Minibinder design against a Lujinxingiaceae acyl-CoA thioesterase

The target is an acyl-CoA thioesterase from Lujinxingiaceae, or possibly one domain of that protein.

Target sequence: MNKNSPFQIEITVRGYELDAFNHVNHAVYLQYFEHARWMAFKELGLDALSEAGLAFVVRRAAVDYFEPARLFDELYVRLWIERAGTTSLTFGQDLVRKNDQQVLALAEIVAVCIGANGRPHPLPQQWKQAS

The site is a strand running from V58 to Y65, the loop residue F66, and a neighbouring helical patch of H26, A27 and L30. The binder is an 80-residue minibinder.

Starting binder: SFINELIRRMPGEPGSLLIVESDDPDEAADEMIAFARERGQDEEAVEAIREFAAEYDPLPAVMPLPPGGSLRLYSSKRRR

Here is the predicted structure of the unmutated complex.
């Protein structure tokens, strides 16, 4: 998956996600991004990571917030692979409001594949092909 | 979780956020400084990051940058 053909999911904003200013809380954006990564893992059949004793852990998350999301906004959460290293993946993600195509936030997420011993482990081959 | 606890402290204004988890505090400080400079923070902010890295374990380090506001620095541990 790449930026021209990203993986995506749809989310409708819920009331309990709002802050005191009636905007979606900044940390909830991180939860939206994380959920999209889980859904991509499911689609790629990477629930087999746990069978192999492997996991991804996030070592770096950088987010730029451009516009607030509000109650009942319908959002695309998009995800693509920017880079794949030996043990790491760099995801690009953004959050787009469906009705006006506004990009609300942009994220760069670095995840490291770790083995059962907690140390970096080479990426499974299917992740190298998915970039 | 640590991230959820930080939600209660952060304002809801648009801006930028960096979260870094590293076992090398100098590399984490360098990443934080680069992120801050890319987003127009001045040398006072850079010095605050250096002072933070000298006193606190940056694992995980959380750095919200509100628009037009002051840099904020959070860590779950104090170094040494």

At the start, binder strand 1 pairs with the target strand through backbone hydrogen bonds: G15 to Y65, L17 to V63, I19 to A61 and E21 to R59. From binder helix 2, E31 forms salt bridges with target R59 and R60, R39 forms one with D64, and F35 rests on A62. Every structure and outcome here is computed rather than measured. All edits are to the binder, and each step is made on and compared with the working design, the best so far.

Step 1. For the I19→V + E21→R variant, predicted affinity stays about level. Both positions lie on strand 1 and keep their backbone bonds to target A61 and R59, and R21 lies against R59 as the glutamate did. Backbone pairing needs no particular side chain, which may explain why even a charge reversal is tolerated. The edits are not kept.

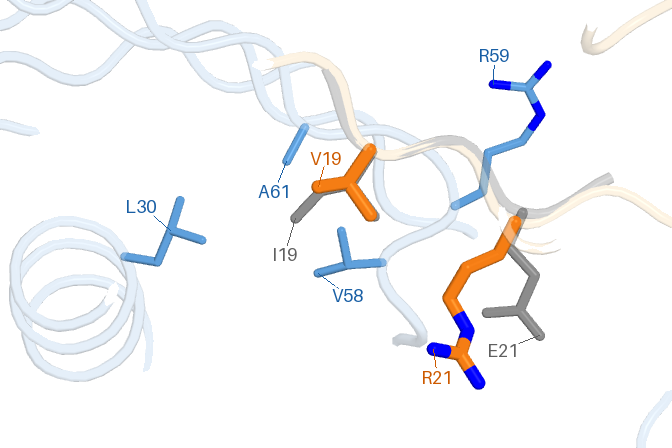
I19→V + E21→R near target L30, V58, R59 and A61, with old side chains in gray, new ones in orange and target residues in blue. Only one of the repeated predictions is pictured each time, with dashes for its possible hydrogen bonds; only those that persist from model to model count as bonds in the text.

Step 2. The modelled effect of E21→D on binding is roughly neutral. The shorter acid keeps both the backbone bond and the packing with target R59. Together with step 1, this suggests that charge and length matter little at this position. E21 stays for now.

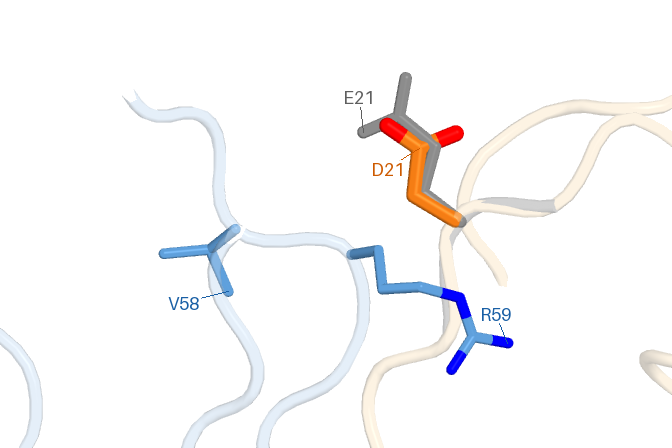
E21→D beside target V58 and R59.

Step 3. The P14→S + E31→F pair is about neutral for predicted affinity. In the loop before strand 1, P14 leans on target Y65, whereas S14 meets F66. On helix 2, F31 gives up the salt bridges to target R59 and R60 and packs on R60 instead, while binder V20 takes over L18's contact with that arginine. Nonpolar contact with arginine's long stem may make up for the lost charge pairing. Neither edit is kept.

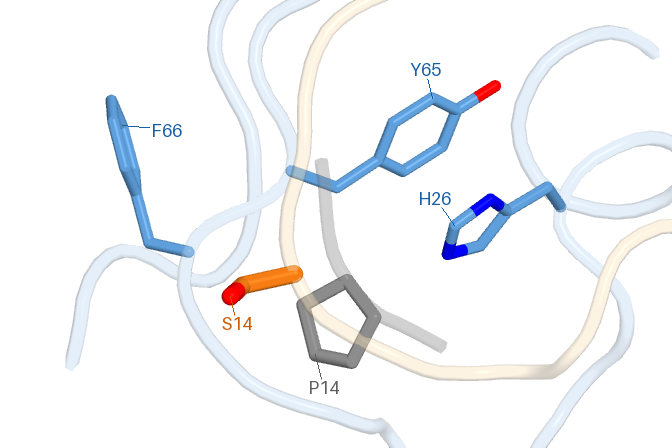
P14→S with target H26, Y65 and F66.

Step 4. In the models, L6→V appears to boost binding. This helix 1 position has no lasting contact with the target as either residue. Elsewhere, binder E13 gains a hydrogen bond to target H26 and packs on Y65 and F66, while binder L18 leaves A62. The smaller side chain may let the helix and following loop settle differently, an indirect effect. V6 enters the working design.

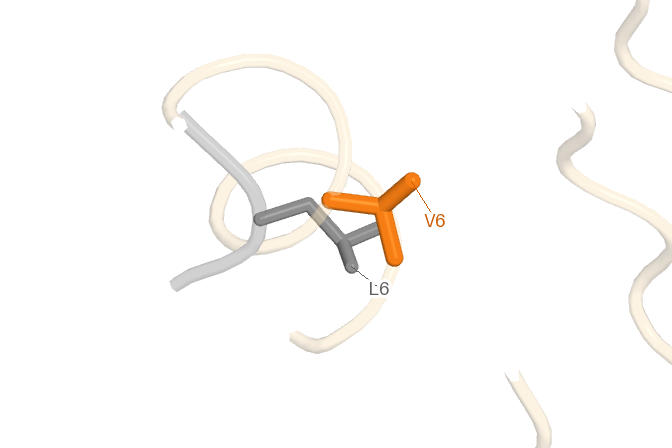
L6→V, with the old binder overlaid on the new pose and no target residue near enough to draw.

Step 5. M10→A + R39→P is predicted to be a severe impairment, and the variant cannot be placed on the target with confidence. M10, on helix 1, had rested against target H26 and Y65, and alanine has little of its reach. Proline at 39 cannot make the salt bridge to target D64 and may distort helix 2. Either could be responsible, and both are dropped.

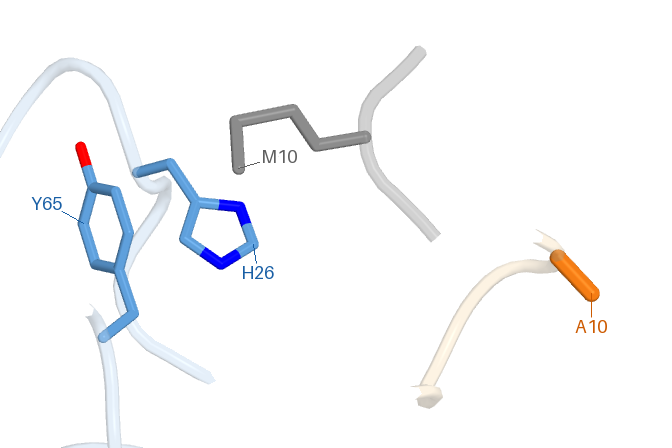
M10→A overlaid on the working design's pose, near target H26 and Y65.

Step 6. The I19→V + F35→Q variant is expected to leave the binder far less able to bind, and it yields no reliable complex. I19 had paired with target A61, and F35 had covered A62. Since V19 was tolerated in step 1, suspicion falls on replacing the aromatic ring with a polar amide over a small nonpolar residue, though F35→Q is not tested alone. The working design is unchanged.

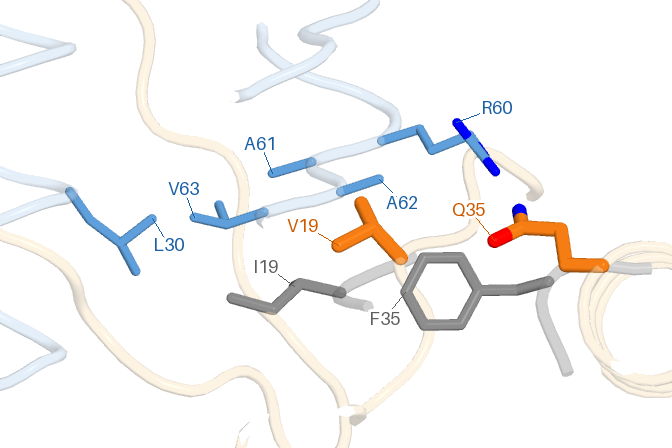
I19→V + F35→Q overlaid on the working design's pose, near target L30, R60, A61, A62 and V63.

Step 7. For the I7→R + V20→Q variant, predicted affinity falls steeply, and no dependable binding mode emerges. I7, on helix 1, had fitted against target H26 and A27, while V20, on strand 1, only grazed R59. A long charged side chain plausibly suits that helical patch poorly, but glutamine could also unsettle the strand. Both edits are discarded.

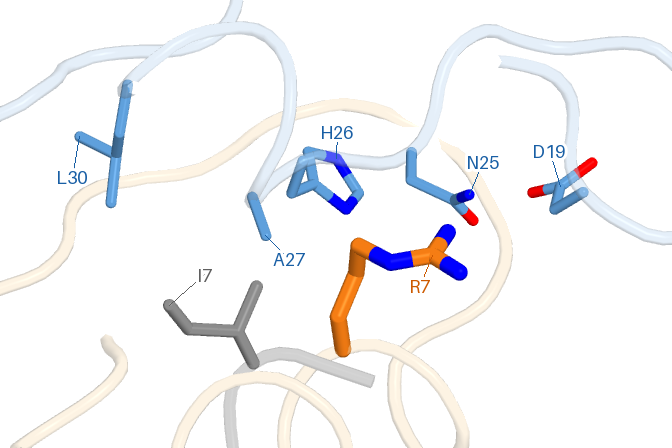
I7→R overlaid on the working design's pose, with target D19, N25, H26, A27 and L30.

Step 8. The computed effect of L17→Y + L71→R is strongly negative, leaving the binder's position uncertain. L17 had made the backbone bond to target V63, and L71 sits in a loop with no regular target contact. Tyrosine may be too bulky or polar at the paired strand, or arginine may disturb the binder's own fold. Neither is carried forward.

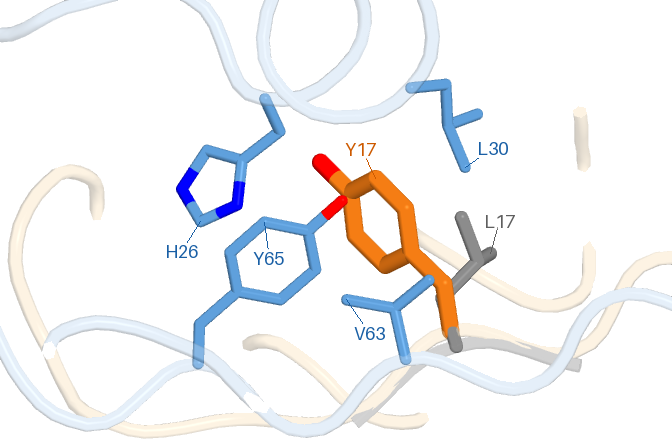
L17→Y among target H26, L30, V63 and Y65.

Step 9. The L17→F + Q41→L pair greatly reduces predicted affinity. F17 keeps the backbone bond to target V63 and adds packing on L30, V63 and Y65, while loop position 41 stays clear of the target. Binder S16 and L18 gain packing too, but M10 and E13 lose target Y65, and E13 loses its hydrogen bond to H26. The ring may be crowding out its neighbours, although Q41→L could contribute. The pair is dropped.

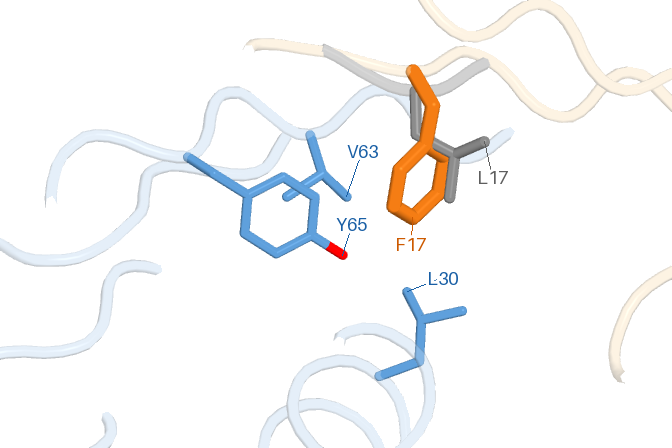
L17→F with target L30, V63 and Y65.

Step 10. In the models, L17→A + E31→R appears to compromise binding badly, with no trustworthy placement of the binder. L17 had paired with target V63, and alanine may leave a gap beside it. E31 had formed a salt bridge with target R60, where arginine would bring like charges together. Step 3 suggests that the bridge is dispensable, but repulsion could cost more than its mere absence. Neither edit is kept.

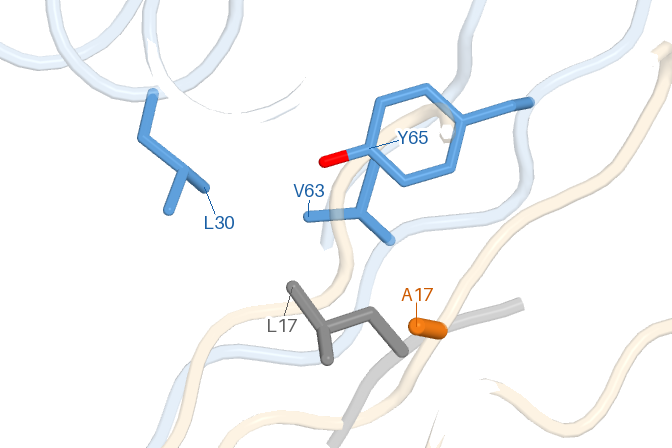
L17→A overlaid on the working design's pose, near target L30, V63 and Y65.

Step 11. P11→E + E21→V is a predicted improvement. Loop residue P11 made no regular contact, and E11 just brushes target F21. Binder V21 preserves the backbone bond and packing with target R59. Binder L17 now reaches Y65 and L18 regains A62, while E13 trades its earlier contacts for a backbone hydrogen bond to H26. Valine favors strands and removing proline frees the loop, so either might help. Both join the working design.

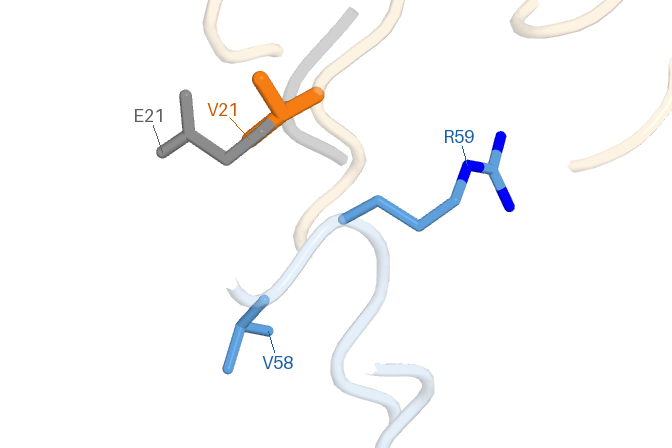
E21→V next to target V58 and R59.

Step 12. The A48→E + P66→L variant is expected to leave the binder better able to bind. Neither binder position, 48 in helix 3 or 66 in a loop, has a consistent target contact before or after. The contacts do not explain the gain, which might come from the binder's own fold. Both edits are carried forward.

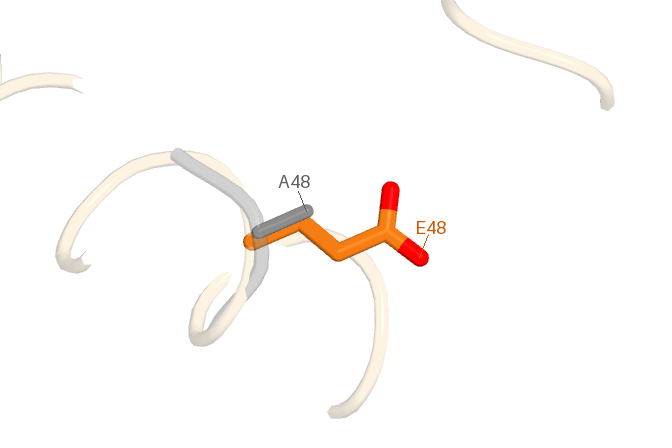
A48→E, with no target residue close enough to draw.

Step 13. For the I19→E variant, predicted affinity drops sharply, and no credible complex is obtained. I19 had paired with target A61 in the middle of the strand, near L30 and V63. Glutamate probably pays heavily for bringing a charge into these nonpolar surroundings, where valine was tolerated in step 1. Backbone pairing evidently does not leave every side chain free to vary. I19 stays.

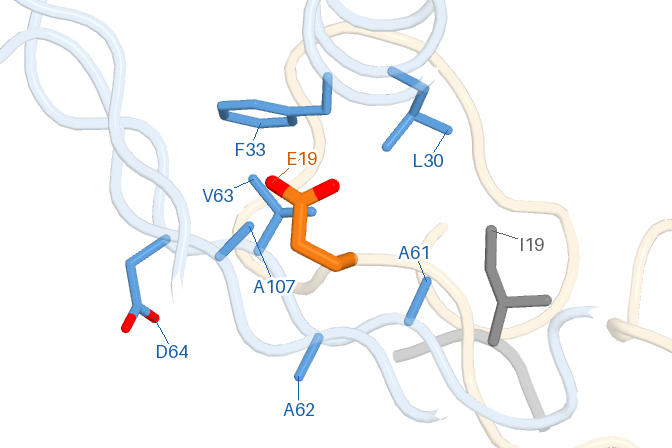
I19→E overlaid on the working design's pose, with target L30, F33, A61, A62, V63, D64 and A107.

Step 14. The modelled effect of L17→I + I19→F is heavily negative. Both backbone bonds survive, I17 packs on target V63 instead of Y65, and F19 adds packing on A61. On helix 1, binder N4 picks up target A27 and I7 picks up L30. Added contact again brings no benefit; shape may matter as well as nonpolar character, but the edits cannot be separated. Both are set aside.

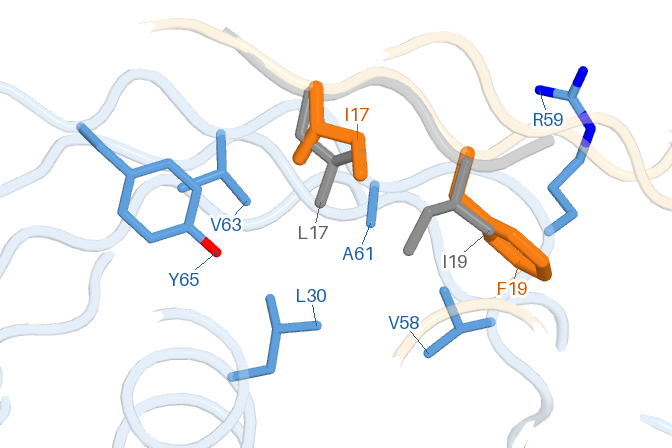
L17→I + I19→F with target L30, V58, R59, A61, V63 and Y65.

Step 15. The E13→T + R39→E pair markedly reduces predicted affinity. Loop residue E13 only skims target H26, whereas T13 hydrogen-bonds to it and packs along Y65, F66, E67 and P68. However, binder G12 loses its backbone bond to H26, and E39 puts a negative charge beside target D64, where arginine had formed a salt bridge. Repulsion is a likely cause, though the rearranged loop may share the blame. The pair is not kept.

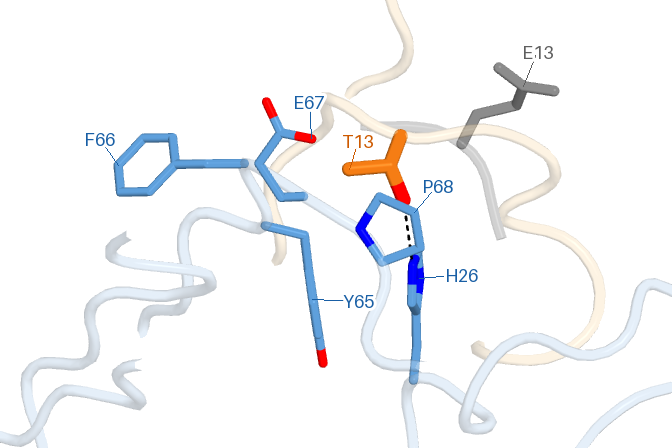
E13→T alongside target H26, Y65, F66, E67 and P68.

Step 16. In the models, S22→V appears to compromise binding severely. This loop position just past strand 1 makes only glancing contact with target R59 as either residue. Farther away, binder G12 again loses its backbone bond to H26. A branched side chain may suit the loop poorly, but the local contacts do not account for so large a loss. S22 stays.

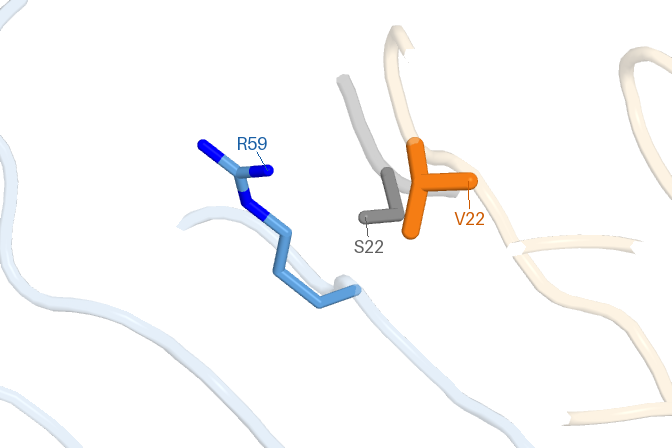
S22→V near target R59.

The best design overall is the one from step 12, carrying L6→V + P11→E + E21→V + A48→E + P66→L. It is predicted to bind far better than the start, with a confidently modelled interface.

Final binder: SFINEVIRRMEGEPGSLLIVVSDDPDEAADEMIAFARERGQDEEAVEEIREFAAEYDPLPAVMPLLPGGSLRLYSSKRRR

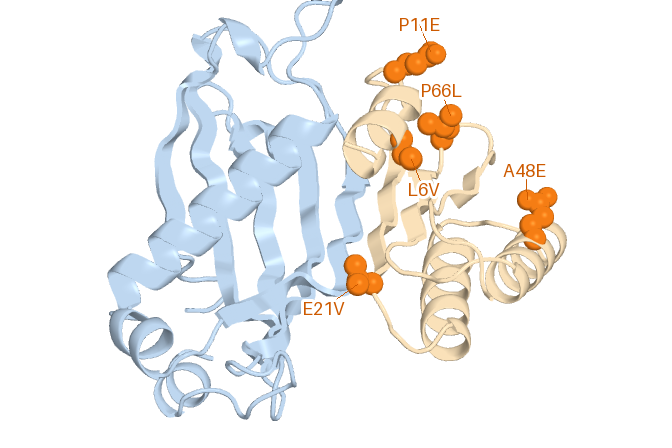
The whole final complex, with the target in pale blue, the binder in pale orange and side chains that differ from the start as orange spheres.

The predictions favor a binder strand paired with target R59, A61, V63 and Y65, through binder positions 21, 19, 17 and 15. Position 19 appears to need a medium-sized nonpolar side chain, while 21 accepts either charge or valine. Leucine is the safest choice at 17, although every alternative came with a second edit. Around the strand, the favored design keeps nonpolar I7 and M10 on the target's H26 patch, G12's backbone bonded to H26, L18 and F35 over A62, and S16 and positive R39 facing D64. Position 31 pairs an acid with target R59 and R60, though phenylalanine seems tolerated.

The models argue against an acid at 19 and valine at 22. Less directly, they discourage like charges opposite target R60 or D64, aromatic rings at 17 or 19, and polar replacements at 7 or 35. Extra contacts alone do not foretell stronger predicted binding, and positions away from the interface are worth exploring.